The target is a tetratricopeptide repeat protein from Massilia.

Target sequence: MALILDRQLDEAIFLECDAGATESDAGNFELAEKHYLKSWDMFPEPKFGWNSSQVRLYAISDFYLGWKKLEKALEWAMLVFKTELLEGDGTPQLKVGIIQFEMGNLDAAYAGFRDAFTISGKRTFQGFDKKYLNFYLAKAKEVK

Starting nanobody, numbered sequentially along the chain: EVQLVESGGGLVQAGGSLRLSCVASGITDGLKLMAWYRQPPGNERDWVATILEDITQYADSVKGRFTVSRDNAKNTLYLQMNSLEPEDTATYYCWDTSRNIWGQGTLVTVSS

Computed backbone of the complex, before any changes:
Amino acid sequence: MALILDRQLDEAIFLECDAGATESDAGNFELAEKHYLKSWDMFPEPKFGWNSSQVRLYAISDFYLGWKKLEKALEWAMLVFKTELLEGDGTPQLKVGIIQFEMGNLDAAYAGFRDAFTISGKRTFQGFDKKYLNFYLAKAKEVK
Amino acid sequence: EVQLVESGGGLVQAGGSLRLSCVASGITDGLKLMAWYRQPPGNERDWVATILEDITQYADSVKGRFTVSRDNAKNTLYLQMNSLEPEDTATYYCWDTSRNIWGQGTLVTVSS
């Protein structure tokens, strides 16, 4: 069970993260990064145990992915595994798979996509570019 | 300047074990995202494992037999290889993904 973060602190963290999103939308990626990293630093210990920890990690990973800082995007996406994961939710595995795919690491991408598919099916891939599911399905036929 | 040096390779009989090391020098901020790859003779490099802190991922072909780990005090990455099979024969490379730096490799030969 995730810990419940103090409401005022959680709101302050969200606003810092939102400031990062605003700067990112304006193309100010270095300033956006400072806001995103500050939003993470604001979490008290245990940083990964709070009800909002996971969503903040995804936001930071997505920011780096949009900036094309793929290695950092992968680092932050992998940190999600330190949070309390929902049973039957393959999204953490899918996000890692997507970033590995964009880095050209196709075997690692396949492993992430397969784990995501095994956990929560093709519905996990909804909302993402069809190329990821198509790649997984094609490679899965070859491996069998 | 950061450099990676693999060691621990050699000749081993099928069913045996080896532990590979990858020592990183020139690092001031510790190990970040690291990986092991291997290149079988005459083939392309294949992904083996990825590690960030204690979070790991493994290729299906090695899952359950290989364990990646690290010693942050020594800036050293390890690959424990158990139940080795002839198809594990390859040159093994460590890769600092965050810095995009490869080691020079260490050869593992598994005889039947």
């Amino acid at each position: 069970m995730a810990l419940i973060l103090d409401r005022q602190l959680d709101e302050a963290i969200f606003l810092e993260c939102d400031a990062g999103a605003t700067e990112s939308d304006a193309g100010n990626f270095e300033l956006a990064e400072k806001h995103y990293l500050k939003s993470w630093d604001m979490f008290p210990e245990p940083k990964f145990g709070w009800n909002s920890s996971q969503v903040r990690l995804y936001a930071i990973s997505d920011f780096y992915l949009g900036w094309k800082k793929l290695e950092k995007a992968l680092e932050w996406a992998m940190l999600v595994f330190k949070t309390e994961l929902l049973e039957g939710d393959g999204t953490p595995q899918l996000k890692v798979g997507i970033i590995q795919f964009e880095m050209g690491n196709l075997d690692a991408a396949y492993a992430g996509f397969r784990d995501a598919f095994t956990i929560s099916g093709k519905r996990t891939f909804q909302g993402f570019d069809k190329k990821y599911l198509n790649f997984y399905l094609a490679k899965a036929k070859e491996v069998k | 300047e950061v450099q990676l040096v693999e060691s621990g390779g050699g000749l081993v009989q099928a069913g045996g074990s080896l532990r590979l090391s990858c020592v990183a020098s020139g690092i001031t901020d510790g190990l970040k995202l690291m990986a092991w790859y291997r290149q079988p003779p005459g083939n392309e490099r294949d992904w083996v494992a990825t590690i960030l802190e204690d979070i790991t991922q493994y290729a299906d072909s090695v899952k359950g037999r290989f364990t990646v780990s690290r010693d942050n005090a020594k800036n050293t990455l390890y690959l424990q290889m158990n139940s080795l099979e002839p198809e594990d024969t390859a040159t093994y490379y460590c890769w600092d993904t965050s810095r995009n730096i490869w080691g020079q490799g260490t050869l593992v030969t598994v005889s039947s």

All structures and effects described here are computed, with each outcome resting on how a predicted interface is rated and none on measurement.

The first mutant changes the nanobody's leucine 52 to phenylalanine in CDR2 and serine 98 to glycine in CDR3. Predicted affinity increases. Phe52 lies against the same target residues as the leucine, Glu75, Met78 and Leu79, and its larger ring may cover them better. Gly98 gives up a hydrogen bond to Glu75, while the binder's Gln57 gains one to the target's Gln100. Neither mutation can be credited alone, and both enter the working design.

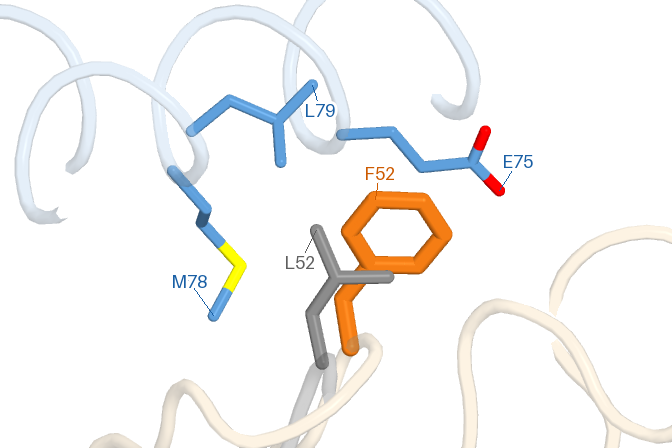
Leucine 52 to phenylalanine beside the target's Glu75, Met78 and Leu79, with the old side chain gray, the new one orange and target residues blue. The close-ups each come from a single predicted structure, whose polar contacts are dashed; the text goes by what most predictions agree on, which may be fewer bonds.

Changing isoleucine 55 to valine in CDR2 is favored by the calculation. The shorter side chain keeps the target's Met78, Phe81 and Lys82 but no longer reaches Leu79. The binder's Gln57 loses its hydrogen bonds, while its Asp54 gains a salt bridge to Lys82, perhaps because the loop settles differently. Val55 is kept.

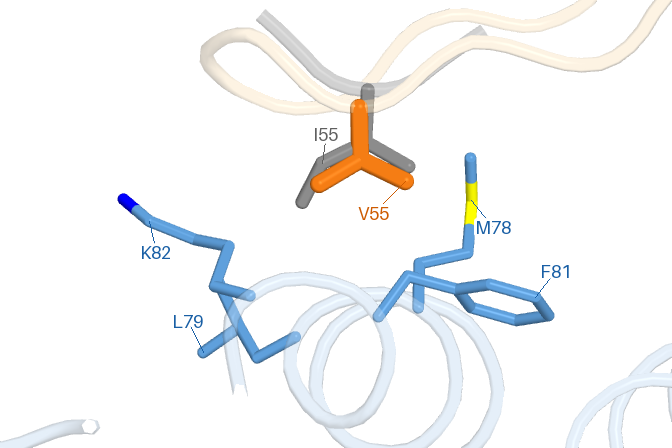
Isoleucine 55 to valine, with the target's Met78, Leu79, Phe81 and Lys82.

The next mutant combines lysine 32 to arginine in CDR1 with threonine 97 to tyrosine and glycine 98 to serine in CDR3. Predicted affinity decreases sharply. The original residues only graze the target around Glu71, Glu75 and Met103. The mutant cannot be placed reliably, so there are no new contacts to interpret, and it is set aside.

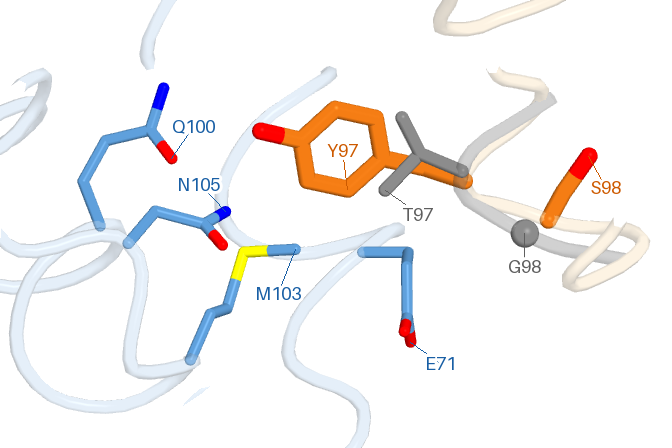
Threonine 97 to tyrosine and glycine 98 to serine, overlaid on the earlier pose near the target's Glu71, Gln100, Met103 and Asn105.

On its own, threonine 97 to tyrosine is expected to reduce affinity. Threonine sits lightly against the target's Glu71 and Met103. Tyrosine instead rests on Val96 and hydrogen bonds to Asp115 and, through its backbone, to Gln100, but the nanobody now binds in a different pose. The ring may be too bulky for the original arrangement. Thr97 stays.

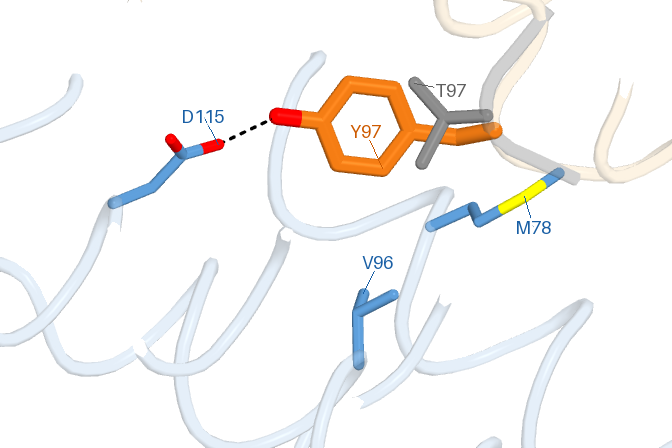
Threonine 97 to tyrosine near the target's Met78, Val96 and Asp115, with the old binder overlaid on the new pose.

Pairing threonine 97 to tyrosine with asparagine 100 to aspartate, also in CDR3, is strongly disfavored by the calculation. The pose again shifts, with the same Tyr97 contacts, and Asp100 lies against the target's Ala108 where the asparagine had no stable partner. Extra contacts need not mean a better complex, and neither mutation is adopted.

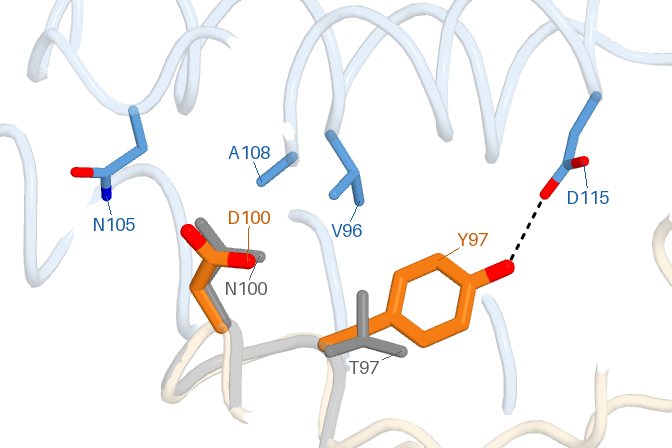
Threonine 97 to tyrosine and asparagine 100 to aspartate near the target's Val96, Asn105, Ala108 and Asp115, with the old binder overlaid on the new pose.

In CDR1, leucine 33 to proline is expected to reduce affinity greatly. Leucine nestles against Glu71, Leu74 and Glu75 on a target helix, and with proline no dependable pose emerges. Proline has less reach and constrains the backbone, either of which could spoil that fit. Leu33 is retained.

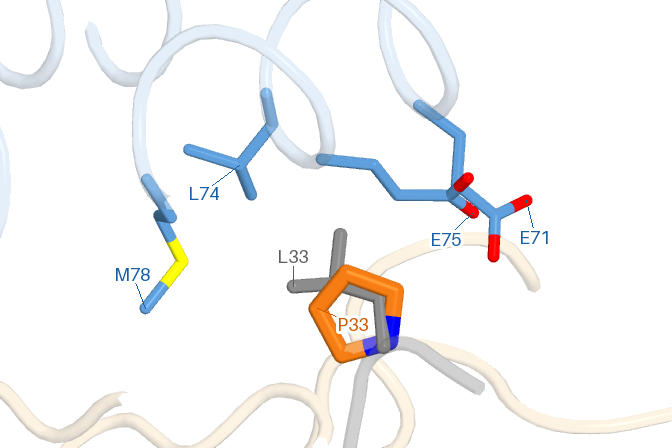
Leucine 33 to proline, with the target's Glu71, Leu74, Glu75 and Met78.

Three CDR3 mutations come together: threonine 97 to proline, glycine 98 to serine and asparagine 100 to aspartate. This mutant is expected to enhance affinity. Pro97 and Ser98 touch the target only lightly, and Asp100 has no lasting contact. The gains lie elsewhere: the binder's Leu33 forms a backbone hydrogen bond to the target's Glu75, and its Gln57 regains hydrogen bonds to the target's Gln100 and Ala108 backbone. A stiffer CDR3 may seat the nanobody better. All three join the working design.

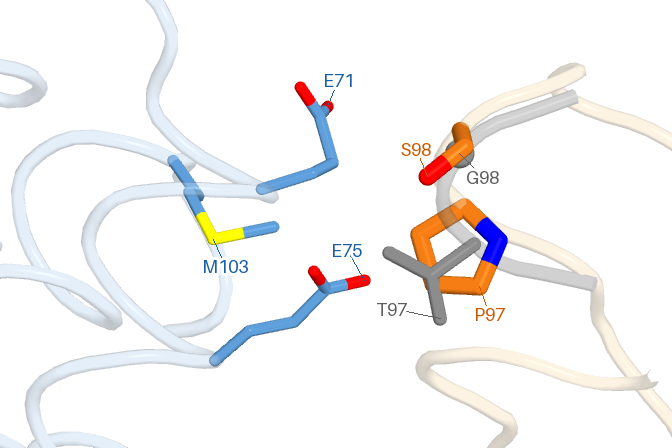
Threonine 97 to proline and glycine 98 to serine, with the target's Glu71, Glu75 and Met103.

With leucine 33 to tyrosine, phenylalanine 52 to histidine and aspartate 54 to serine, predicted affinity decreases steeply. The mutations alter two side chains that pack along the target from Glu71 to Leu79 and remove a charge paired with its Lys82. No reliable pose remains to show which matters most, and the mutant is dropped.

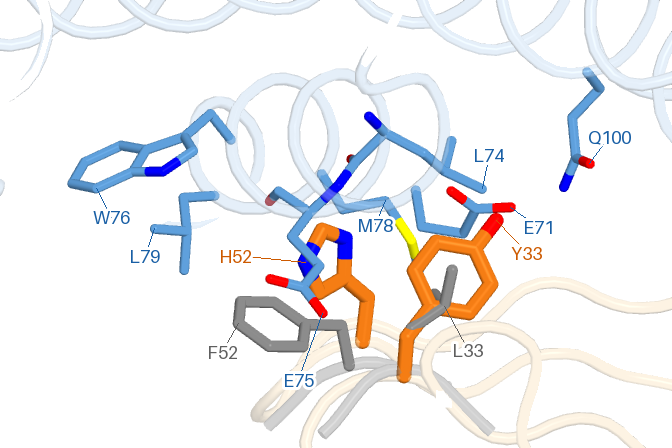
Leucine 33 to tyrosine and phenylalanine 52 to histidine, overlaid on the earlier pose near the target's Glu71, Leu74, Glu75, Met78 and Leu79.

Another mutant changes leucine 33 to methionine and aspartate 54 to glutamate. The calculation disfavors it heavily. Met33 reproduces the leucine's contacts, and Glu54 keeps the salt bridge to the target's Lys82 while also packing against it. The contacts do not explain the loss, and the working design is unchanged.

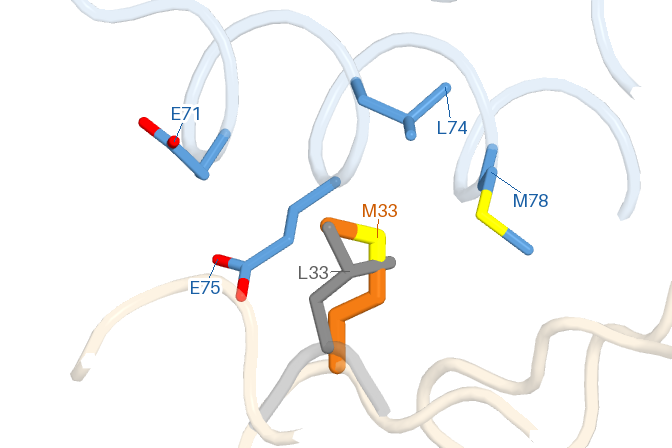
Leucine 33 to methionine, with the target's Glu71, Leu74, Glu75 and Met78.

In CDR2, glutamate 53 to glutamine, valine 55 to isoleucine and threonine 56 to valine together leave predicted affinity about the same. Gln53 trades a salt bridge with the target's Lys82 for a hydrogen bond, Ile55 reaches Leu79 again, and Val56 loses a faint contact with Met78. The binder's Lys63 also loses a salt bridge to the target's Asp115. Gains and losses may cancel, and none of these mutations is kept.

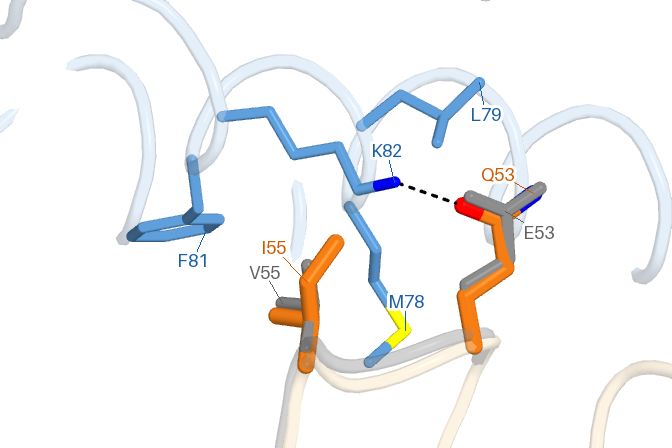
Valine 55 to isoleucine and glutamate 53 to glutamine, with the target's Met78, Leu79, Phe81 and Lys82.

Taken alone, lysine 32 to arginine is roughly neutral in the calculation. Lysine only brushes the target's Glu75, whereas arginine packs against it and forms a salt bridge. It also approaches the target's Lys72, and repulsion between these positive charges may offset the gain. Lys32 remains.

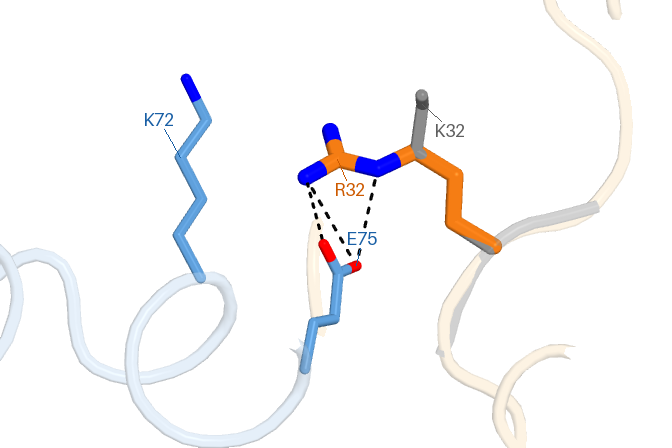
Lysine 32 to arginine, with the target's Lys72 and Glu75.

For threonine 56 to isoleucine with tyrosine 58 to glutamine, both in CDR2, predicted affinity increases. Ile56 skims the target's Met78 as threonine did, and Gln58 gives up a slight contact with Ala111. Nearby, the binder's Thr50 gains a hydrogen bond to the target's Gln100, although its Lys63 loses the bridge to Asp115. The benefit appears indirect, and both mutations are carried forward.

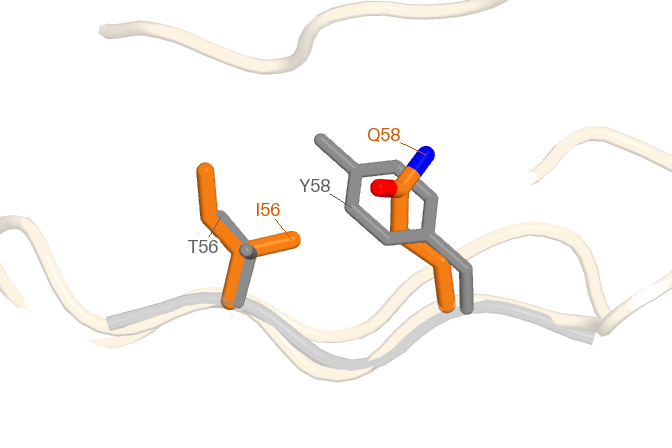
Threonine 56 to isoleucine and tyrosine 58 to glutamine, with no target residue close enough to be drawn.

A mutant bearing leucine 33 to phenylalanine, isoleucine 56 to threonine and glutamine 57 to lysine is strongly disfavored by the calculation. No trustworthy pose is found. A ring may crowd the leucine's site, and lysine cannot accept a hydrogen bond as the binder's Gln57 can beside the target's Gln100. These possibilities cannot be separated, and the mutant is discarded.

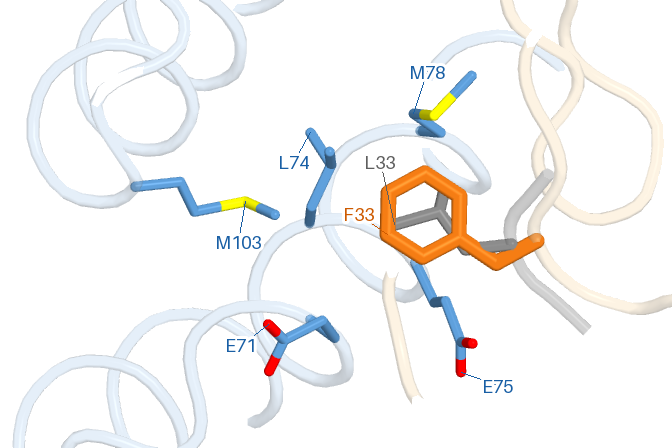
Leucine 33 to phenylalanine, overlaid on the earlier pose near the target's Glu71, Leu74, Glu75, Met78 and Met103.

As a single mutation, leucine 33 to tyrosine is expected to reduce affinity severely. The leucine's packing and backbone hydrogen bond on the target's Glu71 to Glu75 stretch give way to an unresolved pose. Every mutant replacing this leucine has fared much worse, suggesting a need for its particular shape beyond simple hydrophobicity. Leu33 stays.

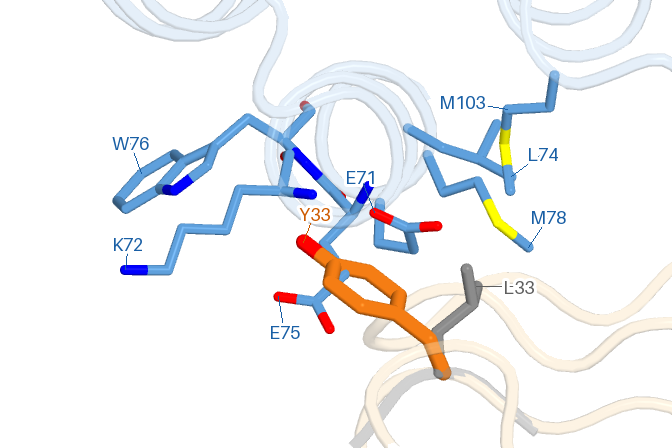
Leucine 33 to tyrosine, overlaid on the earlier pose near the target's Glu71, Leu74, Glu75 and Met78.

With glutamate 53 to isoleucine, predicted affinity decreases. A salt bridge to the target's Lys82 becomes a glancing contact with Leu79. Since glutamine was tolerated here in combination, the lysine seems to need a polar partner, though not necessarily a charged one. Glu53 is retained.

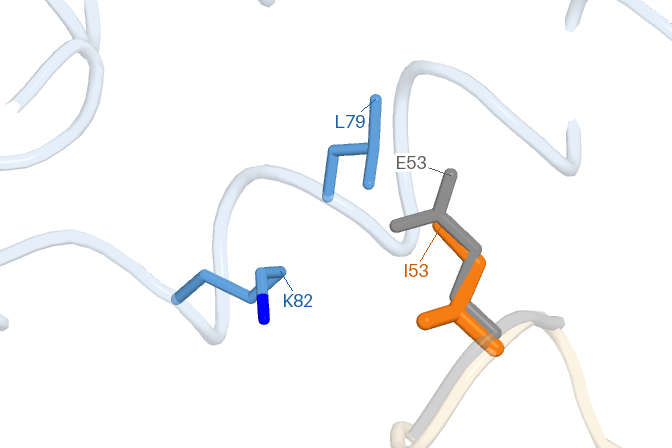
Glutamate 53 to isoleucine, with the target's Leu79 and Lys82.

Combining phenylalanine 52 to leucine with tryptophan 95 to tyrosine in CDR3 is expected to reduce affinity markedly. Leu52 keeps the same target neighbors, but Tyr95 loses the tryptophan's packing on Asn105. The binder's Leu33 and Thr50 also lose their hydrogen bonds, and Leu33 leaves the target's Glu71. Smaller side chains may loosen the whole fit, though neither is tested alone. Both mutations are rejected.

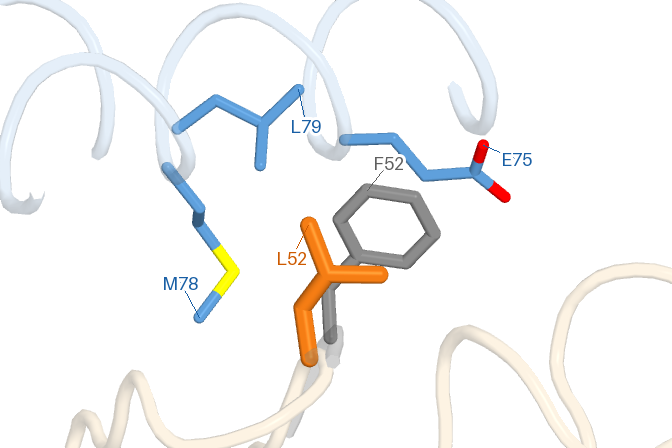
Phenylalanine 52 to leucine, with the target's Glu75, Met78 and Leu79.

Changing lysine 32 to isoleucine is disfavored by the calculation. Both side chains only graze the target's Glu75, but the neighboring Leu33 of the binder loses its backbone hydrogen bond to that residue, despite Lys63 regaining its bridge to the target's Asp115. A long, positive side chain may suit this acidic spot better, so Lys32 is kept.

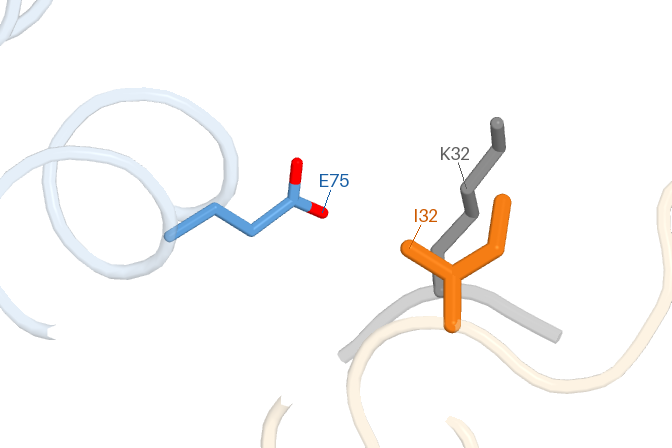
Lysine 32 to isoleucine, with the target's Glu75.

The best design is therefore the working design that acquired Ile56 and Gln58. It also carries Phe52, Val55, Pro97 and Asp100, with the original Ser98 restored. Its modelled interface is confident, and its predicted affinity is far above that of the start.

Final sequence: EVQLVESGGGLVQAGGSLRLSCVASGITDGLKLMAWYRQPPGNERDWVATIFEDVIQQADSVKGRFTVSRDNAKNTLYLQMNSLEPEDTATYYCWDPSRDIWGQGTLVTVSS

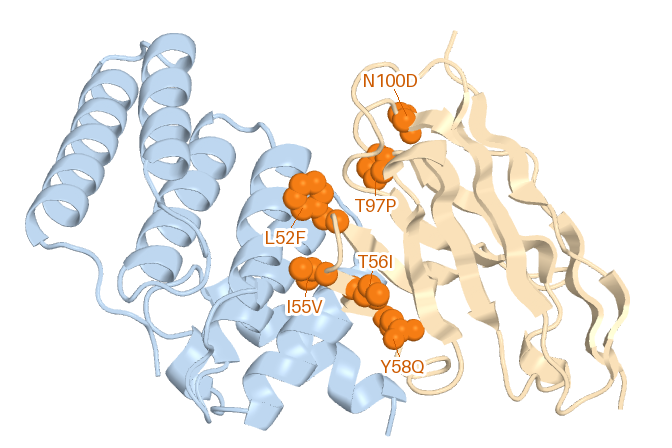
The whole final complex, with the target pale blue, the binder pale orange and side chains that differ from the start as orange spheres.

Against this target, the predictions favor closely fitted hydrophobic side chains along the helical surface from Glu71 to Lys82: binder Leu33 on Glu71, Leu74 and Glu75, Phe52 on Glu75, Met78 and Leu79, and a small branched residue such as Val55 on Met78, Phe81 and Lys82. They favor acidic or polar partners for the target's Lys82 at binder positions 53 and 54, and hydrogen bonds to its Gln100 from Thr50 and Gln57. The binder's Trp95 covers the target's Asn105, while framework Trp47 on Asp107, Ala108 and Ala111 and Asp60 paired with Arg114 complete the modelled interface, though these two were never varied.

On the binder, the predictions argue for a compact residue at 97 and a positive one at 32, and against replacing Leu33, putting tyrosine at 97 or placing isoleucine at 32 or 53. They tend to reward mutations that preserve the pose and support the surrounding hydrogen bonds, even when the mutated residues themselves hardly meet the target.